# Fitting a minibinder to the PpiC domain of SurA

A phenylalanine sits on a loop of our target, the PpiC domain of the chaperone SurA from Ralstonia nicotianae. Tyrosines and a methionine from an 80-residue helical binder gather around its ring.

Target sequence: VAQTQVRHILIKTGPTMSADDARRQLAGLRDRIVHGYDFGDAARRYSQDTSASAGGELGWVSPGQLVPEFEQAMGLLKPGEVSQPVQSQFGLHLIQVEG

Starting binder: SARRRRARYYLRMALSYFLDFLEAGNAETAEAELRWFEEQEEETLEEFRDSPELQRIIRRFYRILIRLMREKIEELRRSS

Here is the predicted structure of the unmutated complex.
């Protein structure tokens, strides 16, 4: 019970990508996912984290291993649930707990 | 340790931003990327304020990349 299986989609913020724009983009993507668009396909196409090629899979993660904001949001999710956009220092994340 | 794994993730993200910087096509864009990068360093160091050892490693990593970024900006200025 010390580990959670999780995947995510990251849109990085930076000089050419504002937090507002990234949040809007992910909110739209979340709407598509909850209406049938495969999370893994979305991650492969849109995520800017290295996990994108694996459908966003981060595998089984332990407490303290990831960004604090990510871990807080992850802890509130039920299995299968996709989070609202969650902001970290690096940008906006969609998070899904698988087990 | 979990703290060390978190630090590695933050450094991988720093590298990811450095790679974005390398795509800048002009000095103005590159300078904006460097300013963002320096802000990221400050935020990262604050995250690890309880570990001077990890902060030292993080600062060294950022210092190396910032030096390379400044050299690239000078190249772009000469090319414009």
């Amino acid at each position: 019970v010390a580990q959670t299986q999780v995947r995510h989609i990251l849109i990085k913020t930076g000089p050419t990508m504002s937090a507002d724009d990234a949040r809007r983009q992910l909110a739209g993507l979340r709407d598509r996912i909850v209406h049938g668009y495969d999370f893994g396909d979305a991650a492969r196409r849109y995520s800017q984290d290295t996990s994108a090629s694996a459908g966003g899979e981060l595998g089984w993660v332990s407490p303290g291993q990831l960004v604090p904001e990510f871990e807080q949001a992850m802890g509130l999710l039920k299995p299968g649930e996709v989070s609202q956009p969650v902001q970290s220092q690096f940008g906006l994340h969609l998070i899904q707990v698988e087990g | 340790s979990a703290r060390r794994r978190r630090a590695r993730y933050y450094l991988r993200m720093a590298l990811s931003y450095f790679l974005d910087f390398l795509e800048a096509g002009n000095a103005e864009t590159a300078e904006a990327e460097l300013r963002w990068f320096e802000e990221q360093e400050e935020e990262t160091l604050e995250e690890f304020r309880d570990s001077p050892e990890l902060q030292r490693i993080i600062r060294r990593f950022y210092r190396i990349l910032i030096r390379l970024m400044r050299e690239k900006i000078e190249e772009l200025r000469r090319s414009s």

That phenylalanine is the target's F90. The binder's first helix runs past it, from the target's G64 to its K12, while the second meets the target's P15, Q89 and P68. All structures and binding effects here are model predictions, so experiments might show something different. Each round makes swaps in the parent, the best design so far.

## Y10→I

Does Y10→I reduce binding to the target? Yes, predicted binding falls sharply. On the first helix, Y10 rests against the target's V67, Q89 and F90, and with isoleucine there the binder cannot be placed reliably. A short, branched side chain probably cannot span that patch.

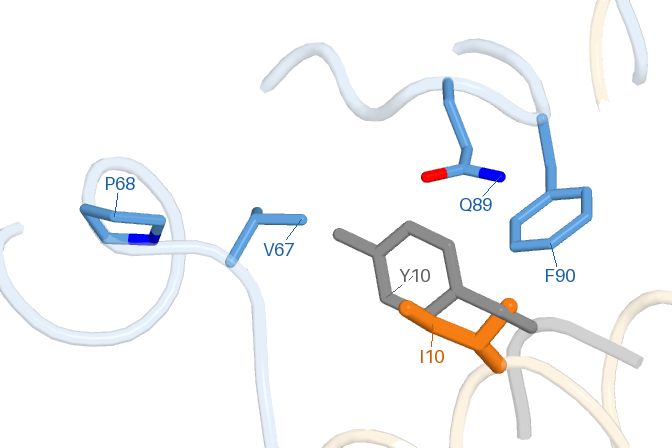
Y10→I near target V67, Q89 and F90, with the old side chain gray, the new one orange and the target's residues blue. Here and below, any dashes link polar atoms that lie close in one sampled model; the discussion ignores those that don't recur across predictions.

## R5→Q, Y10→V, E33→V and T44→Y

If we introduce R5→Q, Y10→V, E33→V and T44→Y, should we expect improvement? No, expect a steep decline. The parent's R5, E33 and T44 meet the target's Q65, P15 and Q89 respectively, but the variant finds no dependable fit. Losing Y10 again is a plausible cause, though the other swaps may contribute.

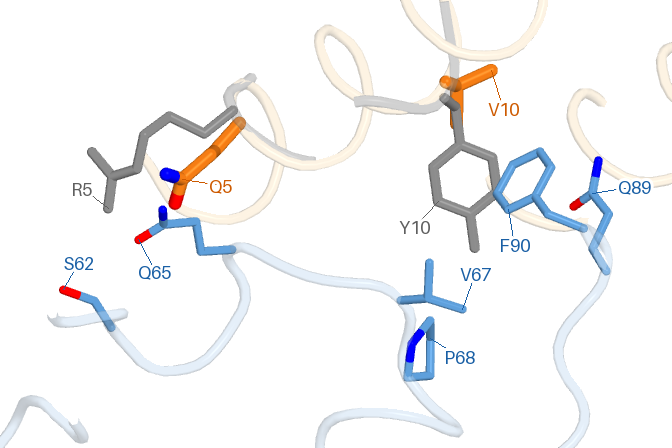
Y10→V and R5→Q, overlaid on the parent's pose, near target Q65, V67 and F90.

## A32→I

Is A32→I worth synthesizing for tighter binding? No, it is predicted to bind worse. Either residue touches the target's P15 from the second helix, but the binder's E33 now loses P15, and its E43 loses the target's Q89. Isoleucine may nudge the helix out of place.

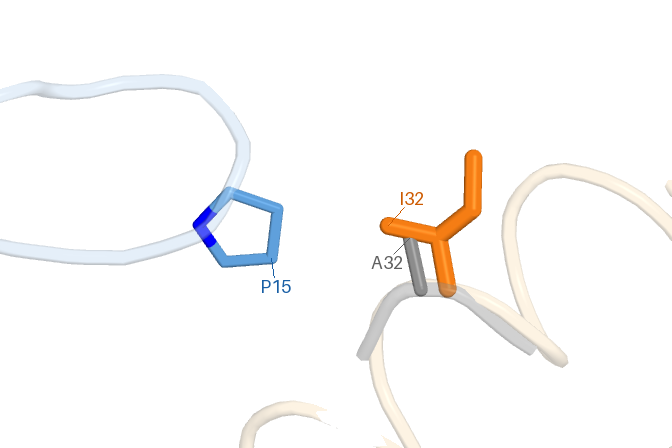
A32→I beside target P15.

## D20→K, E33→R and E43→D

Is binding gained or reduced with D20→K, E33→R and E43→D? Greatly reduced, in the prediction, and no trustworthy complex emerges. The parent's D20 forms a salt bridge with the target's K12, which a lysine would likely repel. We cannot separate that from the swaps facing the target's P15 and Q89.

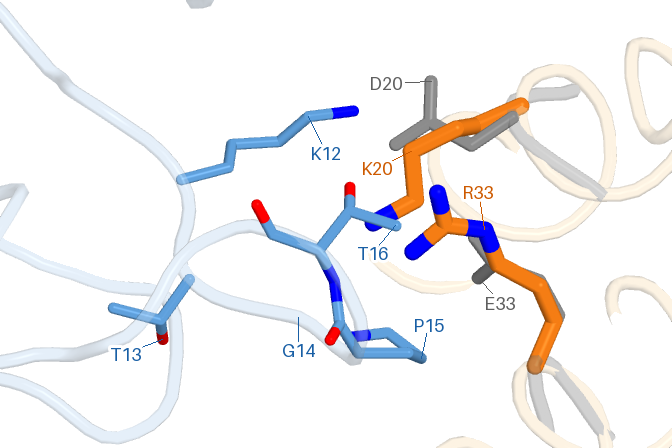
D20→K and E33→R, overlaid on the parent's pose, near target K12 and P15.

## D20→E and A32→T

Do D20→E and A32→T reduce affinity? Yes, computed affinity drops a long way. E20 still pairs with the target's K12, and T32 still touches its P15. However, the binder's M13 loses K12, and its Q40 loses a hydrogen bond to the target's Q89. The longer acid or the branched threonine may shift the fit.

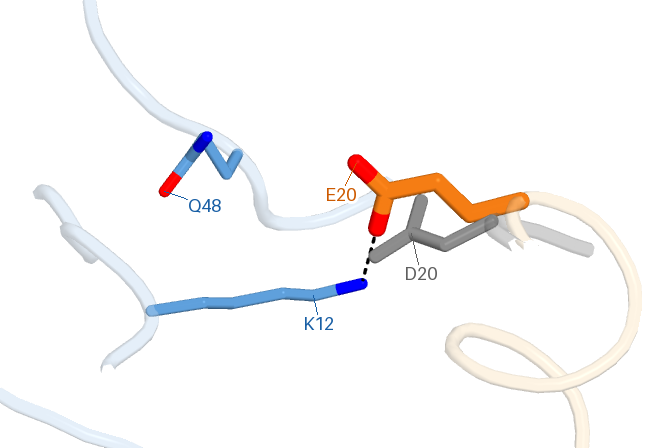
D20→E near target K12 and Q48, with the parent overlaid on the new pose.

## Q40→H and E43→G

Would Q40→H and E43→G compromise the binder's hold? Yes, the modelled hold weakens. On the second helix, H40 bonds to the backbone of the target's Q89 and reaches its F90, but replaces glutamine's hydrogen bonding only in part. G43 scarcely reaches Q89, and the binder's Y10 loses it. A looser grip on that glutamine may be the cause.

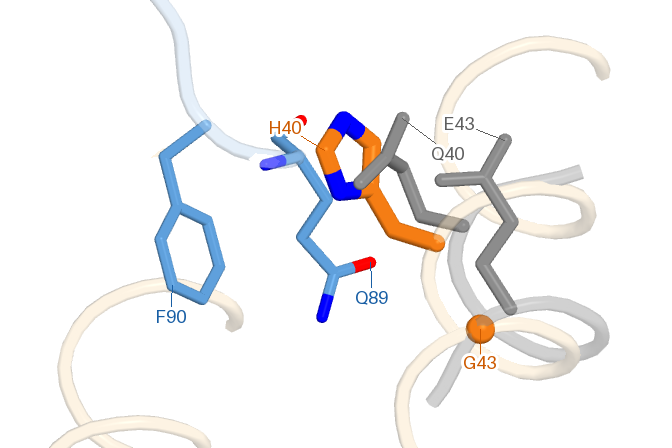
Q40→H and E43→G beside target Q89 and F90.

## A2→P and E33→W

Do A2→P and E33→W reduce binding? No, predicted binding increases, and this becomes the parent. The partners stay the same: the target's G64 for position 2 and its P15 for position 33. Proline suits the start of a helix, and tryptophan offers P15 a broad aromatic face, so either could help.

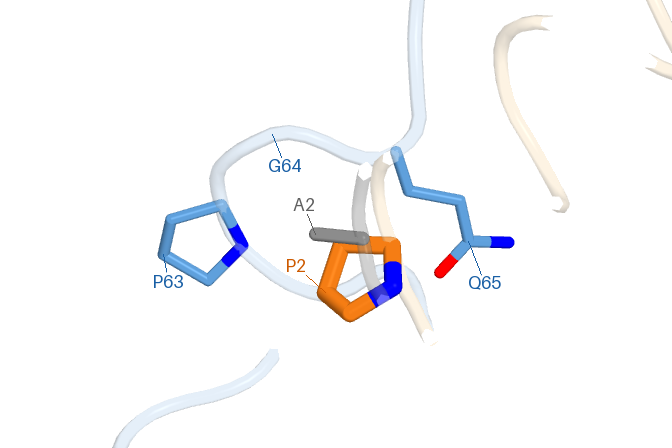
A2→P beside target P63, G64 and Q65.

## R6→Y, M13→Y and A32→M

If we introduce R6→Y, M13→Y and A32→M, should the binder improve? No, expect a large decline. On the first helix, Y6 gives up arginine's salt bridge to the target's E71 and its hydrogen bonds to the target backbone at G64 and L66. Y13 trades the target's K12 for a hydrogen bond to its D49, while M32 stays on its P15. The arginine's lost bonds look costly, but are not tested alone.

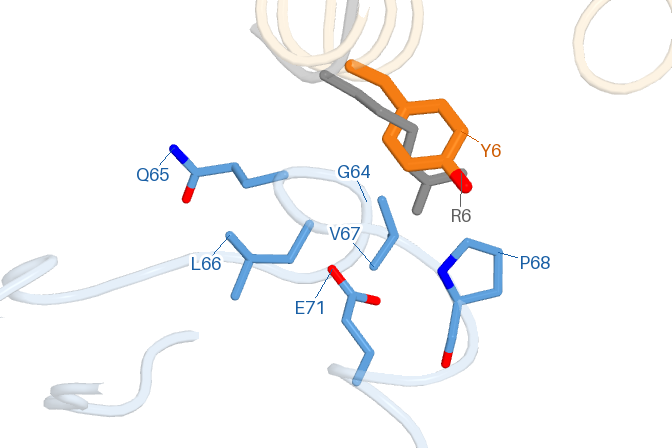
R6→Y near target G64, L66, P68 and E71.

## P2→S and M13→V

Is the variant with P2→S and M13→V worth making for tighter binding? No, it is predicted to bind far worse. S2 keeps the contact with the target's G64. M13 reaches the target's L10, K12 and F90, whereas valine reaches only F90. Valine is probably too short, although removing the proline may also matter.

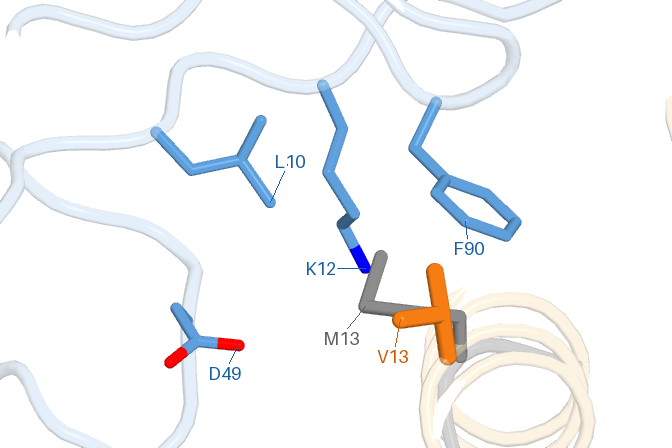
M13→V near target L10, K12 and F90.

## Y17→F

Is binding gained or reduced with Y17→F? Gained, by prediction, and the swap joins the parent. The first-helix ring still lies against the target's K12 and F90, without the hydroxyl that bonds to the target backbone at T13 and F90. Perhaps those bonds do not repay the cost of taking a hydroxyl out of water.

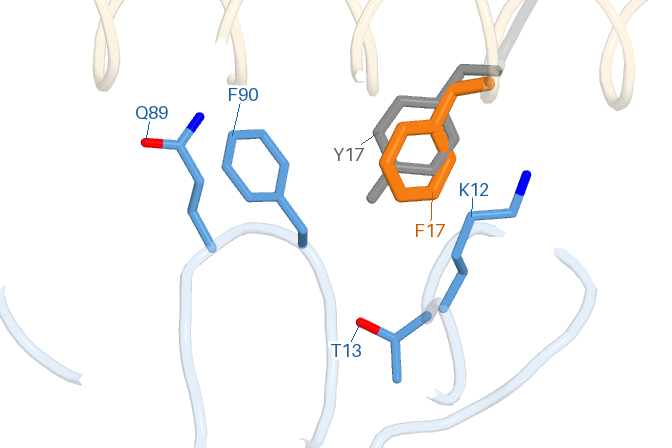
Y17→F among target K12, T13 and F90.

## S16→W

Does S16→W reduce affinity? Yes, modelled affinity falls steeply. The first helix's small serine hydrogen-bonds to the target's K12, while tryptophan leans on its T50 instead. The binder's Y9 and R12 also lose polar links to the target's D49, and R12 its bond to T50. The bulky ring seems to disrupt this network.

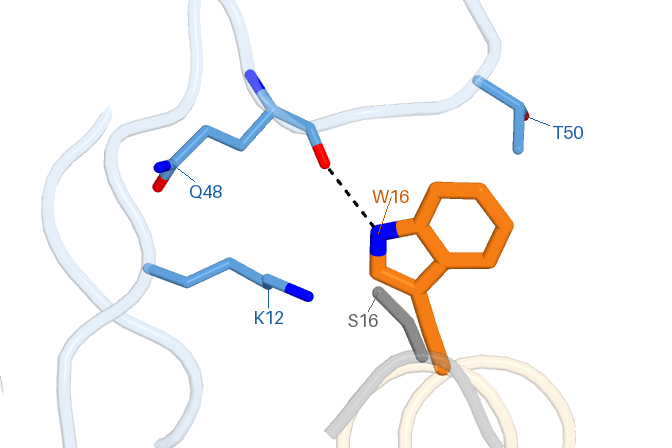
S16→W near target K12, Q48 and T50.

## R3→A, R5→K and T44→S

Would R3→A, R5→K and T44→S compromise the hold? Unlikely: it is predicted to tighten, so all three carry forward. Position 3 still only grazes the target's G64, K5 keeps the contact with its Q65, and S44 the hydrogen bond to its Q89. The binder's R6 actually loses some interactions, and its E43 and E47 approach the target's similarly charged E69. The contacts do not explain this gain.

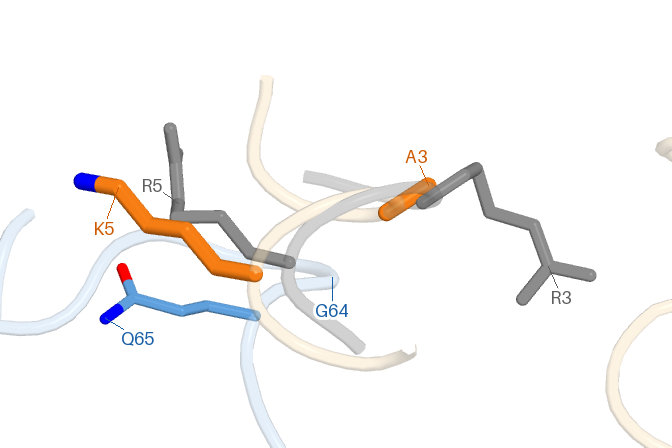
R5→K and R3→A near target G64 and Q65.

## M13→F

Does M13→F reduce binding? Yes, computed binding weakens. Phenylalanine keeps the target's L10 and F90 but misses its K12, and the binder's Y9 parts from the target's D49. Like tyrosine and valine, it apparently cannot match methionine's flexible reach.

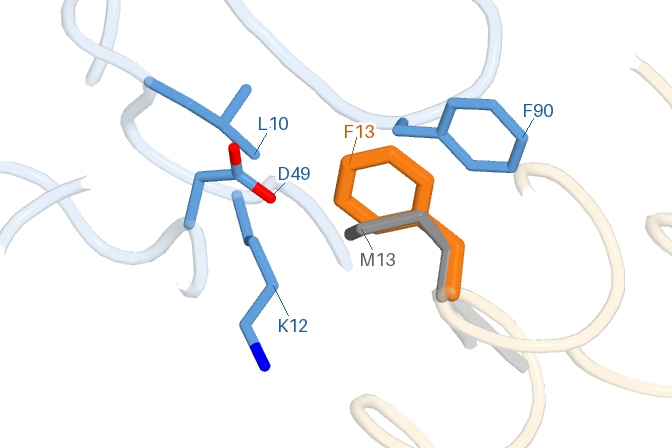
M13→F near target L10, K12, D49 and F90.

## A32→K and W36→Y

With A32→K and W36→Y, should we expect improvement? No, expect no meaningful change, so the parent stays. K32 touches the target's P15, and Y36 covers the target's T13 to P15 as tryptophan does, adding hydrogen bonds to T13. Gains and losses elsewhere, mostly around the target's Q89, may cancel.

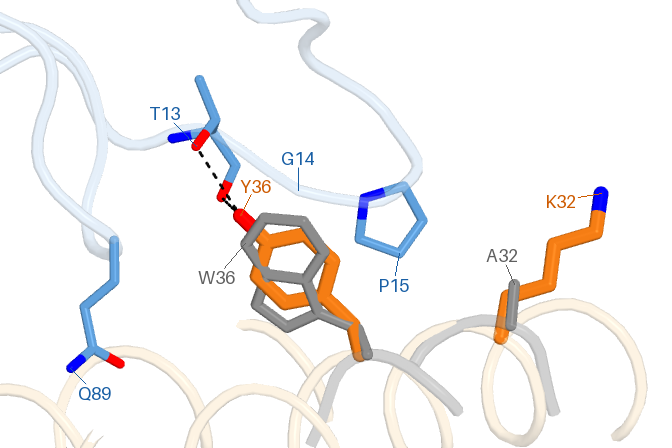
W36→Y and A32→K beside target T13, G14 and P15.

## Y10→A and S44→T

Are Y10→A and S44→T worth synthesizing for a tighter binder? No, predicted binding is worse. T44 retains the hydrogen bond to the target's Q89, but A10 only brushes the target's F90 and leaves its V67 and Q89. As in the first round, the missing ring is the likely cause, though here it is not isolated.

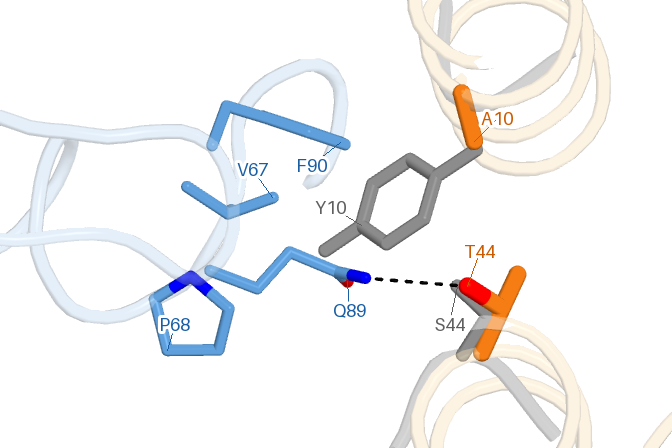
Y10→A and S44→T near target V67, Q89 and F90.

## E43→L

Is binding gained or reduced with E43→L? Neither: the prediction is about the same, and we keep the parent. Leucine still rests on the target's Q89 and removes a negative charge near its E69, which suggests that this repulsion alone costs little.

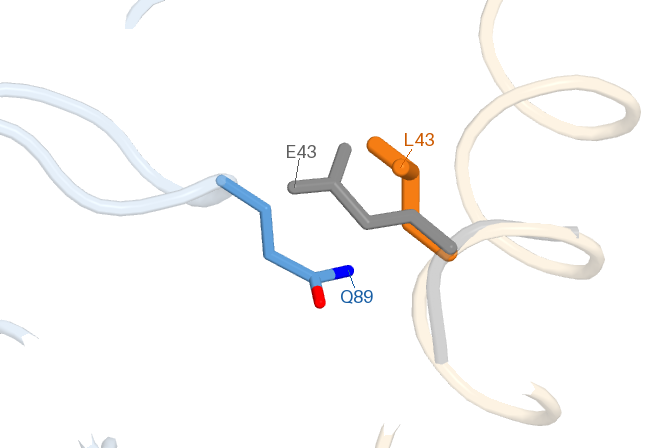
E43→L beside target Q89.

## W36→F, E43→L, E47→V and S79→A

Do W36→F, E43→L, E47→V and S79→A reduce affinity? No, predicted affinity rises, and all four are kept. F36 still covers the target's T13 to P15, L43 its Q89 and V47 its P68, while A79 on the third helix makes no lasting contact. Both acids near the target's E69 are gone, and the binder's R6 regains its bond to the target backbone at L66. Charge relief may help, but since E43→L alone changes little, the gain presumably needs at least one of the other swaps.

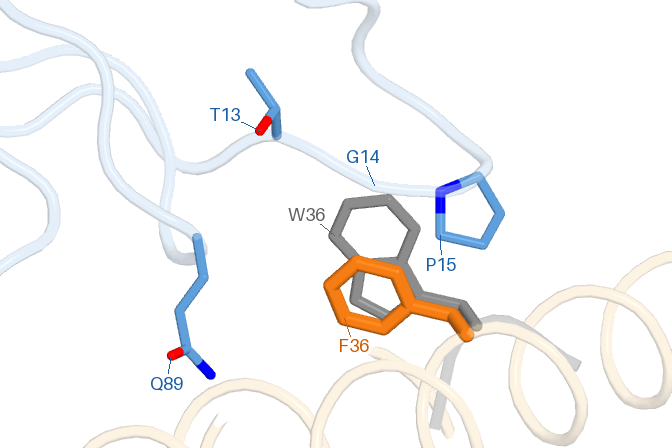
W36→F beside target T13, G14 and P15.

## What does this target want?

The last round gives the best design, predicted to bind far better than the start: SPARKRARYYLRMALSFFLDFLEAGNAETAEAWLRFFEEQEELSLEVFRDSPELQRIIRRFYRILIRLMREKIEELRRAS

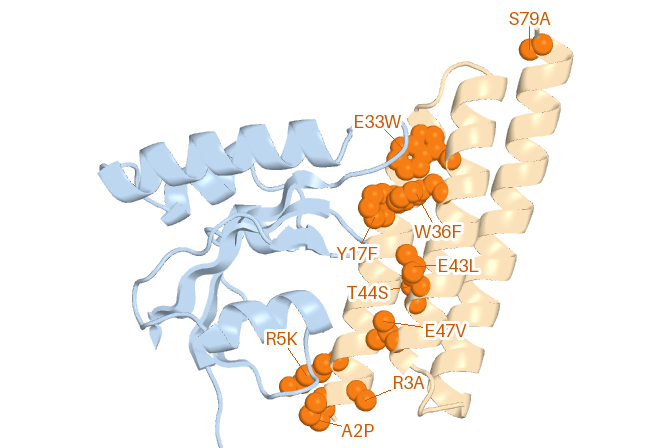
The final complex, with the target pale blue, the binder pale orange and side chains that differ from the start as orange spheres.

On the binder's first helix, the predictions favor a largely nonpolar cluster around the target's F90: tyrosine at 10, flexible methionine at 13 and phenylalanine at 17, alongside the untested Y9. Polar anchors flank it, with R6 facing the target's E71 and nearby backbone, and small S16 and acidic D20 facing its K12. The evidence for R6 and D20 comes only from combined swaps.

On the second helix, the favored designs set small A32 and aromatic rings at 33 and 36 against the target's P15 loop. They offer hydrogen bonds from Q40 and S44 to the target's Q89, and put nonpolar residues at 43 and 47, though most of these preferences also come from grouped swaps.

The predictions argue against removing the ring at binder position 10, replacing M13, adding bulk at 16, placing isoleucine at 32 and, probably, presenting a positive charge to the target's K12.